# Nanobody design against a bacterial four helix bundle protein

Target, a bacterial four helix bundle protein: MDKWIIGLMENIDAIDITNNGRGGKMTEYTRRRNKNRGYMTLRVWHKAIDLYKLVCKIVYADNKIEFKLRAQIADAAQSISSNISEGYSRRSINEYIQHVYISLGSLSETLSRAIAFKAAGQISEEQFEQLDVLHYEVENHAWRLLESLEKKRDEGTWVTRASDDMEKYHPKEDPTIQKSINRPIQ

Starting nanobody, numbered sequentially like the target: QVQLVESGGGLVQPGGSLRLSCAASGSTFNIILMGWYRQAPGEQRESVASMYTNRRTRYADSVKGRFTISRDNAKNTVALQMNSLKPEDTAVYYCHAVQANSRRAPDYWGQGTQVTVSS

Folding the sequences together gives this model.
Amino acid sequence: MDKWIIGLMENIDAIDITNNGRGGKMTEYTRRRNKNRGYMTLRVWHKAIDLYKLVCKIVYADNKIEFKLRAQIADAAQSISSNISEGYSRRSINEYIQHVYISLGSLSETLSRAIAFKAAGQISEEQFEQLDVLHYEVENHAWRLLESLEKKRDEGTWVTRASDDMEKYHPKEDPTIQKSINRPIQ
Amino acid sequence: QVQLVESGGGLVQPGGSLRLSCAASGSTFNIILMGWYRQAPGEQRESVASMYTNRRTRYADSVKGRFTISRDNAKNTVALQMNSLKPEDTAVYYCHAVQANSRRAPDYWGQGTQVTVSS
Repeated sequence: MDKWIIGLMENIDAIDITNNGRGGKMTEYTRRRNKNRGYMTLRVWHKAIDLYKLVCKIVYADNKIEFKLRAQIADAAQSISSNISEGYSRRSINEYIQHVYISLGSLSETLSRAIAFKAAGQISEEQFEQLDVLHYEVENHAWRLLESLEKKRDEGTWVTRASDDMEKYHPKEDPTIQKSINRPIQ
Repeated sequence: QVQLVESGGGLVQPGGSLRLSCAASGSTFNIILMGWYRQAPGEQRESVASMYTNRRTRYADSVKGRFTISRDNAKNTVALQMNSLKPEDTAVYYCHAVQANSRRAPDYWGQGTQVTVSS
């Protein structure tokens, strides 16, 4: 029985250990492993890479999309996975959560741009359906990641992964908990 | 840029109720999260309740069962129904929102509204 399934919310490796034990997919991109590469155990990261591949396959095919617009949707799609991996390496859970928000924003941008291409007849209904199904799956995984992180922050149970430091998260000691990193300057 | 305006604070006796409201205005596209924080004198600001665009909610343990958050995604408004209020709920309550795109996810804060629970 997996410990995280039975409600052990403090175990930073519960999902990672289980997935590493099963997954040739966890190592398909590289044979090197360390704790800094732990984002490669996240289902959402793999699905975001798959979404990027699909976006590129569709928009760089033979169609009437201007090259600038192809690059823009590809950039938005790539930002989904890149922000998950960047957030994973942060010391502060608030910074990690911030990057997951950016991934959700990138998901919204990717879908909106794809809808515009469909509406303009630049991608087929079948191509859009494939993208929409995978995008929906990635979005749901990103939401679950965000909810898990915010629950751990609220409970004080998150342990940083970025430095091999196994400390529990301490909300009163997090410099970002009392203010926005993007609060307007008056 | 997004502005948040709260209303509904005030003085109430223990066991009473208040309803806080907050509206977002300005460039309000893709506000992924809206919610409430509170800060008592000498304390750190803490999360009270929040709701995502997918309607999932989070509550602080100290308010579960007493407070209810609701949100209108189309109007970018959020409300907090606070029942069975206790003296320890006394604080300034801040509306909070997170807006995201592929580059940034800035958050925004209201000016705060005082809630006082006292006889």

None of these binders has been made or assayed, so every structure and effect on binding is a prediction.

## CDR2 and CDR3 contacts

The first mutant changes the binder's Y to L at position 52, N to Q at 54 and V to F at 98. Y52 lies against target W143, L146 and E147 and hydrogen bonds to E150, N54 rests on target W143, and V98 meets target Y101. The mutant scores below the starting design, which remains the incumbent. No reliable pose emerges. Losing the tyrosine's ring and hydroxyl may matter, but the three changes cannot be separated.

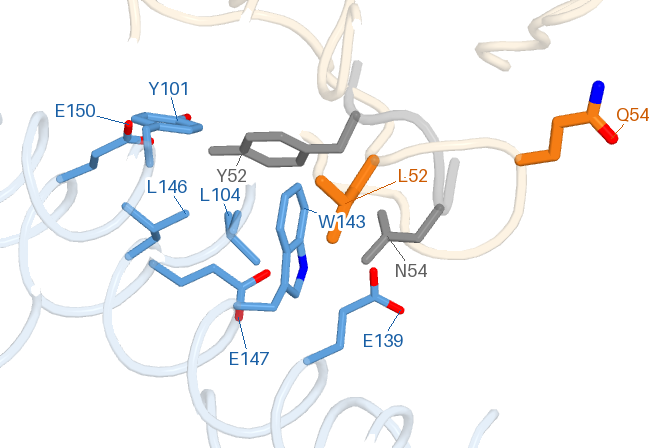
Y to L at 52 and N to Q at 54 near target W143, L146, E147 and E150, with old side chains gray, new ones orange and target residues blue. In every panel, a dashed line is a polar contact in that particular model; the text counts only contacts that most of the models share.

In CDR3, R to K at position 103 replaces an arginine that forms a salt bridge with target D75. The prediction is about level with the incumbent, and the change is not kept. Lysine makes the same bridge, suggesting that either positive side chain serves.

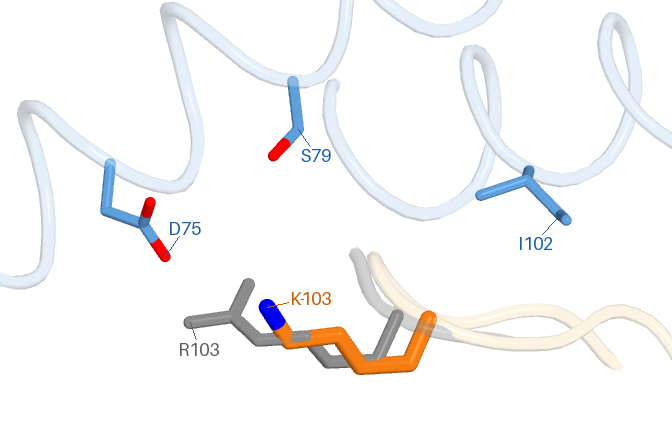
R to K at 103, with target D75, S79 and I102.

A to L at position 105 enlarges a CDR3 residue that sits against target Y101 and I102 and hydrogen bonds through its backbone to Q98. This single change brings a large predicted loss. The binder can no longer be placed with confidence, probably because leucine needs more room than this close approach allows.

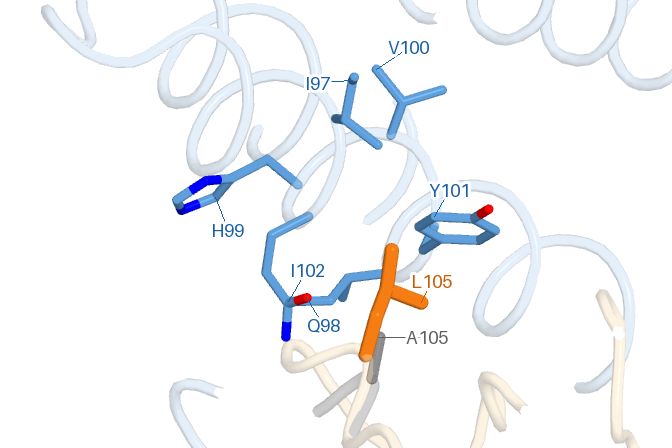
A to L at 105, overlaid on the incumbent's pose, with target Q98, Y101 and I102.

Another mutant pairs R to T at position 58 with S to L at 102. R58 lies along target E150 and K151 and forms a salt bridge with D154, while S102 touches target S106 and hydrogen bonds to E109. The calculation disfavors the pair and gives no dependable pose. Threonine lacks the charge and leucine the hydroxyl, so either change could be responsible.

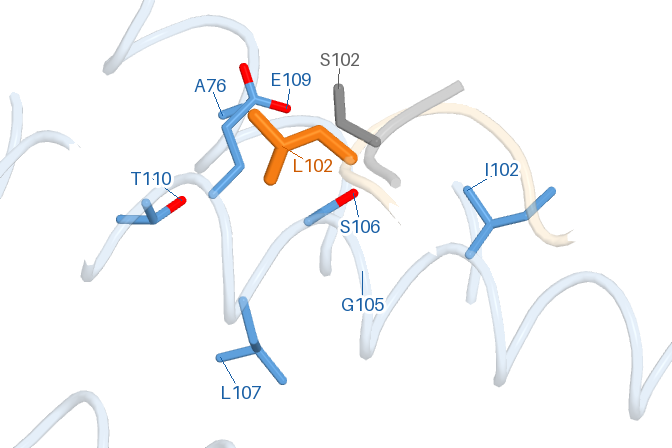
S to L at 102, overlaid on the incumbent's pose, with target A76, S106 and E109.

Y to E at position 52, R to A at 58 and V to S at 98 alter the binder's contacts with the target's W143 patch, D154 and Y101, respectively. The result scores far below the incumbent, with its placement uncertain. Plausibly the mutant sheds too much packing surface while adding negative charge beside the acidic target residues E147 and E150.

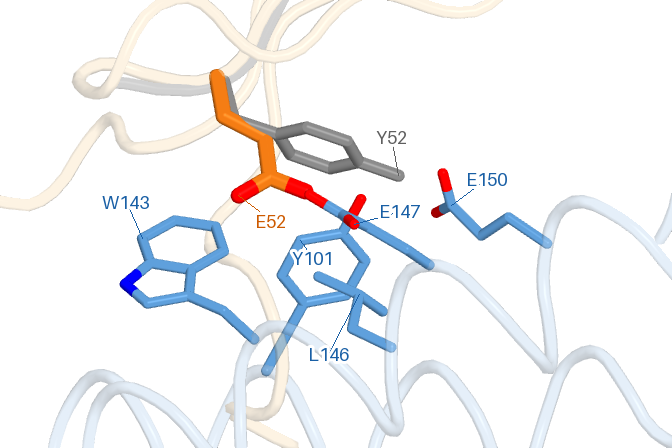
Y to E at 52, overlaid on the incumbent's pose, with target W143, L146, E147 and E150.

## CDR1 and CDR3 around target Y101

A to R at position 100 replaces a CDR3 alanine that only grazes target Y101 and G105. A large predicted loss follows, and no trustworthy pose is found. Light contact need not mean spare room: arginine may be too long to fit against the helix.

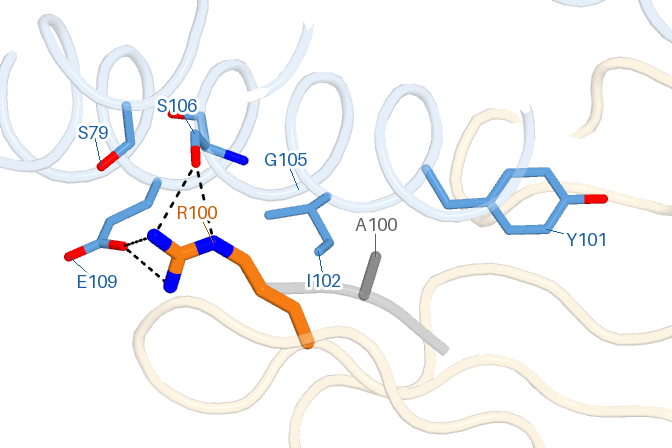
A to R at 100, with target Y101, G105, S106 and E109.

One mutant combines I to F at position 32, L to T at 33 and R to K at 103. In CDR1, I32 nestles against target Y101, L104 and W143, and L33 against Y101, while R103 pairs with target D75. The calculation strongly disfavors the combination and leaves its pose unresolved. Since the lysine alone makes little difference, suspicion falls on CDR1, where a bulkier ring and a smaller polar residue may fit the hydrophobic patch poorly.

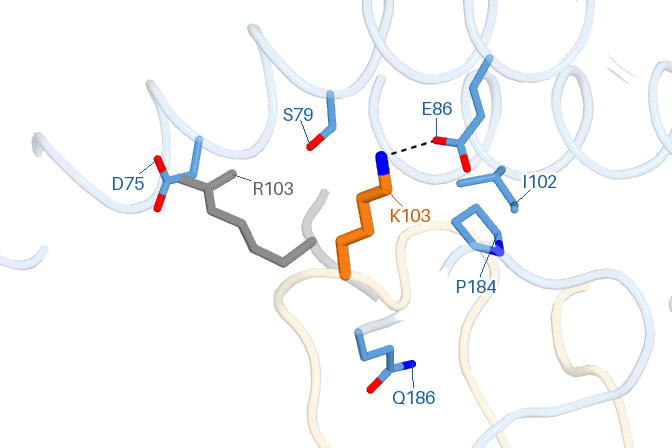
R to K at 103, with target D75, S79 and I102.

D to N at position 107 removes the charge from a CDR3 residue that just brushes target N182. This is a large predicted gain, and the mutant becomes the incumbent. N107 hydrogen bonds to target Q98, the pose shifts, and binder I32 loses contact with target W143. Asparagine is close to aspartate in size but can donate a hydrogen bond as well as accept one, which may explain the gain, though the shift could also contribute.

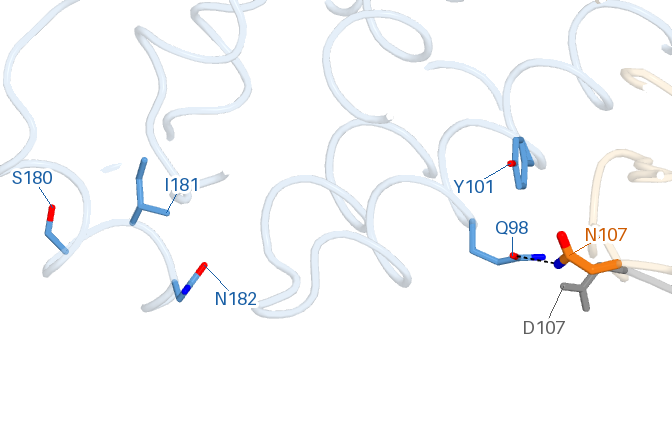
D to N at 107, with target Q98, Y101 and N182.

On that background come L to V at position 33 and P to D at 106. L33 rests on target Y101, and P106 makes slight contact with target Q98. The mutant scores above the incumbent, so both changes carry forward. V33 meets both Y101 and W143, while D106 still only skims Q98. Elsewhere, binder S102 gains a backbone hydrogen bond to target S79, and binder A105 leaves target I102. Closer CDR1 packing or a resettled CDR3 could account for the gain.

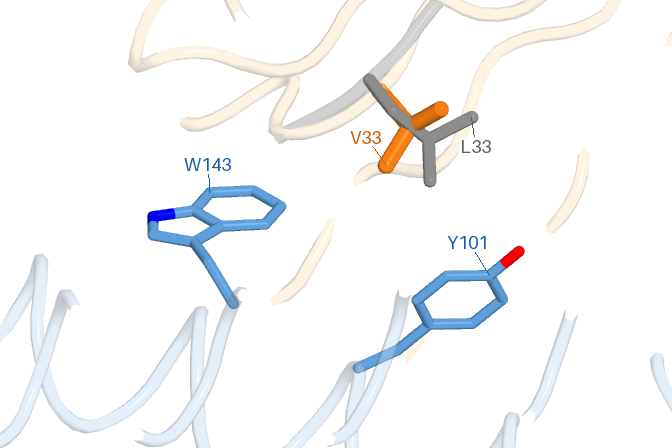
L to V at 33, with the old binder overlaid on the new pose, beside target Y101 and W143.

## The CDR2 turn

R to G at position 55 removes a binder side chain that has no consistent contact with the target. There is no clear predicted gain or loss, and the incumbent stays. Glycine makes no steady contact either, so this position appears to contribute little.

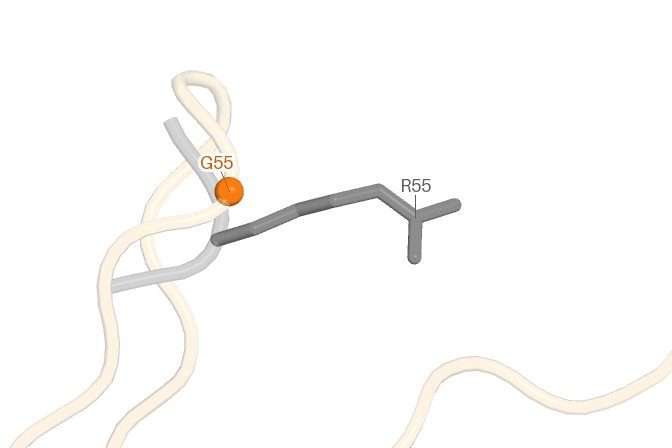
R to G at 55, with no target residue near enough to draw.

## CDR3 against target E109 and Q98

S to L at position 102 is now paired with R to H at 104. In the incumbent, S102 fits against target A76 and S106, with backbone hydrogen bonds to S79 and E109 and a side-chain bond to E109. R104 hardly reaches target I102. The pair is strongly disfavored by the calculation. L102 touches A76, S106 and E109 but makes none of those bonds, and H104 stays marginal. The missing bonds are the likelier cause, although neither change is tried alone.

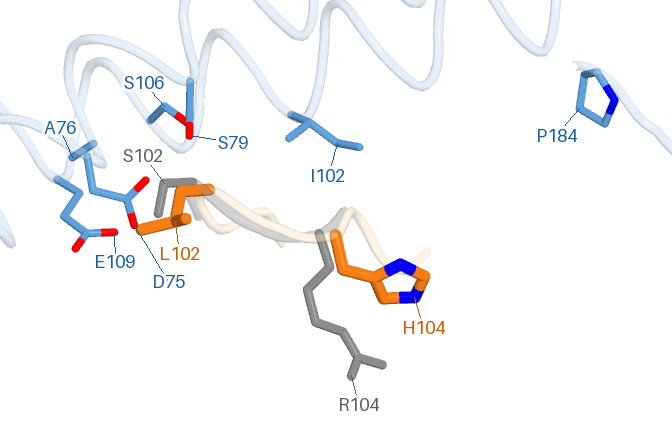
S to L at 102 and R to H at 104, with target A76, S79, I102, S106 and E109.

I to Y at position 32 comes with S to P at 102 and N to P at 107. I32 contacts target Y101 and L104, S102 bonds to target S79 and E109, and N107 bonds to target Q98. The predicted loss is large, and the pose is unreliable. Proline has neither a polar side chain nor a backbone NH, so two of them may strip hydrogen bonds and distort CDR3. The bulky tyrosine could add to the problem.

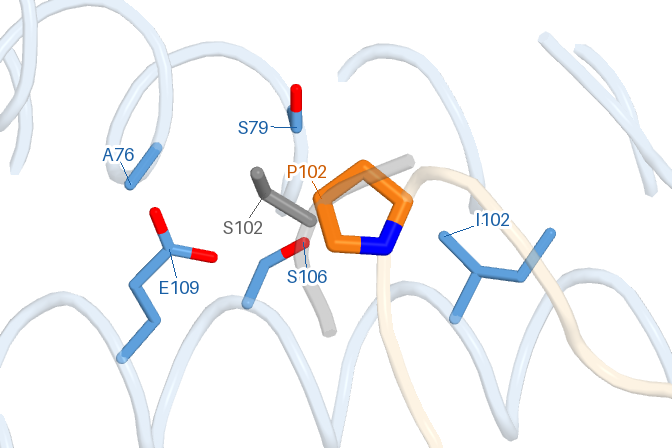
S to P at 102, overlaid on the incumbent's pose, with target A76, S79, S106 and E109.

N to F at position 107, on its own, replaces the amide that bonds to target Q98. This mutant scores below the incumbent. The ring lies against target Q98 and Y101, but the hydrogen bond is gone, as is the one from binder S102 to target S79. A neutral polar partner for Q98 seems worth more here than extra hydrophobic contact.

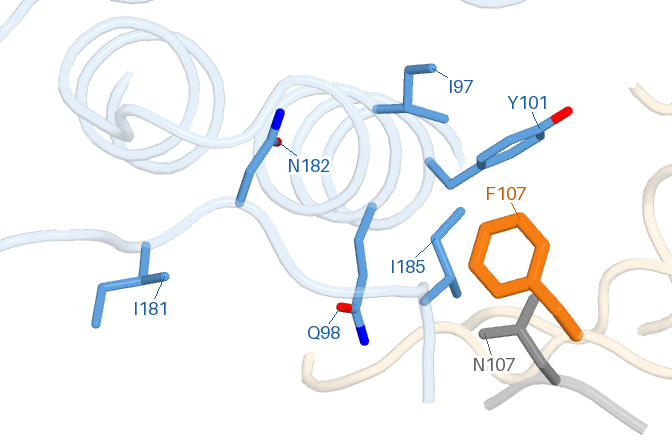
N to F at 107, with target Q98, Y101 and N182.

N to R at position 30, I to L at 32 and S to Y at 102 are made together. N30 grazes target S108, I32 sits on target Y101 and L104, and S102 bonds to target S79 and E109. The mutant falls far below the incumbent in the calculation. R30 only brushes target E109, and L32 keeps the isoleucine's partners. Y102 spreads over target D75, A76, S79, S106 and E109, keeping the backbone bond to S79 but losing both bonds to E109. Broader contact apparently does not replace those bonds, though the CDR1 changes may share the blame.

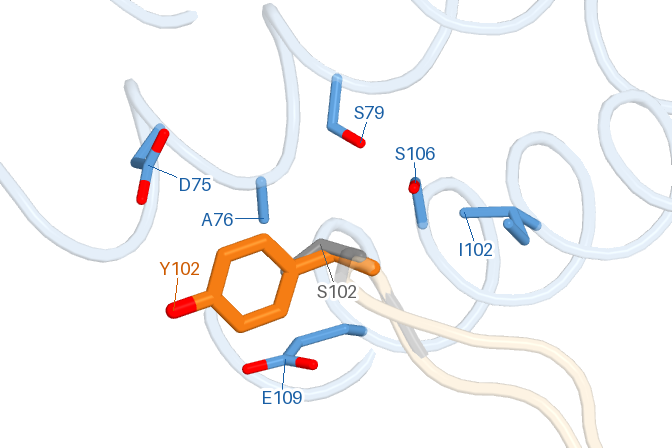
S to Y at 102, with target D75, A76, S79, S106 and E109.

## CDR1 and CDR2 around target W143

V to L at position 33 restores the starting residue, alongside T to S at 53 and R to Y at 56. V33 contacts target Y101 and W143, and T53 touches W143 lightly. R56 forms a salt bridge with target E147 but also lies near the positively charged target R144. The calculation favors this mutant, and all three changes are kept.

Y56 lies against target E139, N140 and W143. Binder Y52 gives up target L146 and its bond to E150, instead meeting L104 and E139 and hydrogen bonding to E139. L33 now makes only light contacts, and S53 has no steady one. The gain plausibly comes from aromatic packing at 56 and relief of charge repulsion, but no mutant isolates that change.

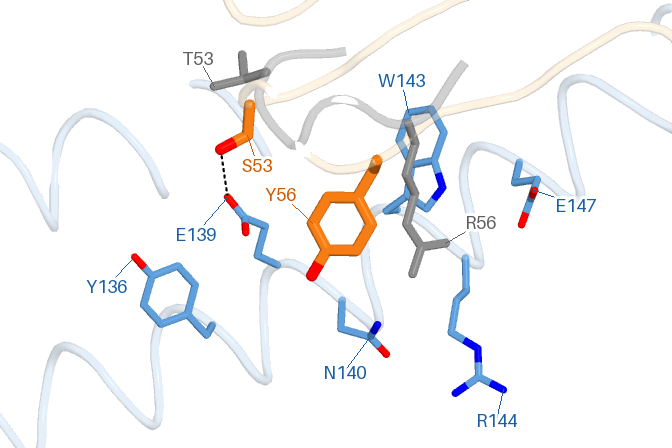
R to Y at 56 and T to S at 53, with target E139, N140, W143, R144 and E147.

## The complete interface

That mutant is the best design overall and scores far above the start, with a confidently modelled interface. It retains T to S at 53, R to Y at 56, P to D at 106 and D to N at 107.

Its sequence: QVQLVESGGGLVQPGGSLRLSCAASGSTFNIILMGWYRQAPGEQRESVASMYSNRYTRYADSVKGRFTISRDNAKNTVALQMNSLKPEDTAVYYCHAVQANSRRADNYWGQGTQVTVSS

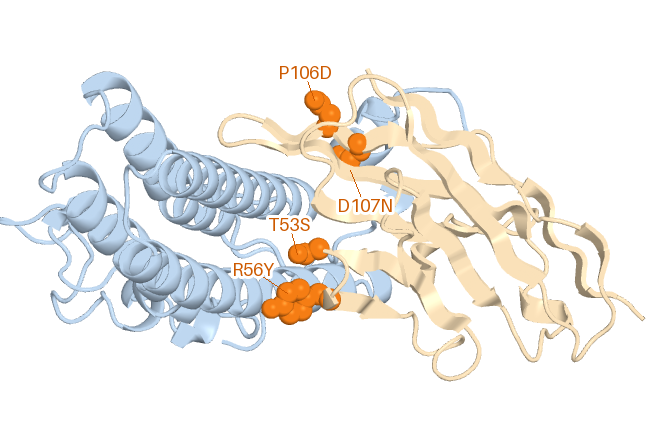
The whole final complex, with the target pale blue, the binder pale orange and side chains that differ from the start as orange spheres.

## What the target wants

The predictions favor hydrophobic cover for target Y101 and L104, supplied by aliphatic residues at binder positions 32 and 98. Around target W143 and E139, they favor tyrosines at 52 and 56, with Y52 also hydrogen bonding to E139. Binder R58 lies along target W143, E147 and E150 and pairs with D154, despite the like charge of nearby R153. Framework Y37 hydrogen bonds to that target arginine.

In CDR3, the calculation favors small side chains at 100 and 105, and a neutral amide at 107 to bond with target Q98. Serine at 102 fits closely and bonds to target E109. Every mutant that replaces it scores lower, although each carries other changes too. Binder position 55 appears tolerant, and 103 accepts arginine or lysine in the starting design.

The predictions argue against bulk at 100 and 105, against aspartate or phenylalanine in place of N107, and more tentatively against prolines at 102 and 107. Trading CDR3's hydrogen bonds for a larger contact surface is disfavored wherever it is tried.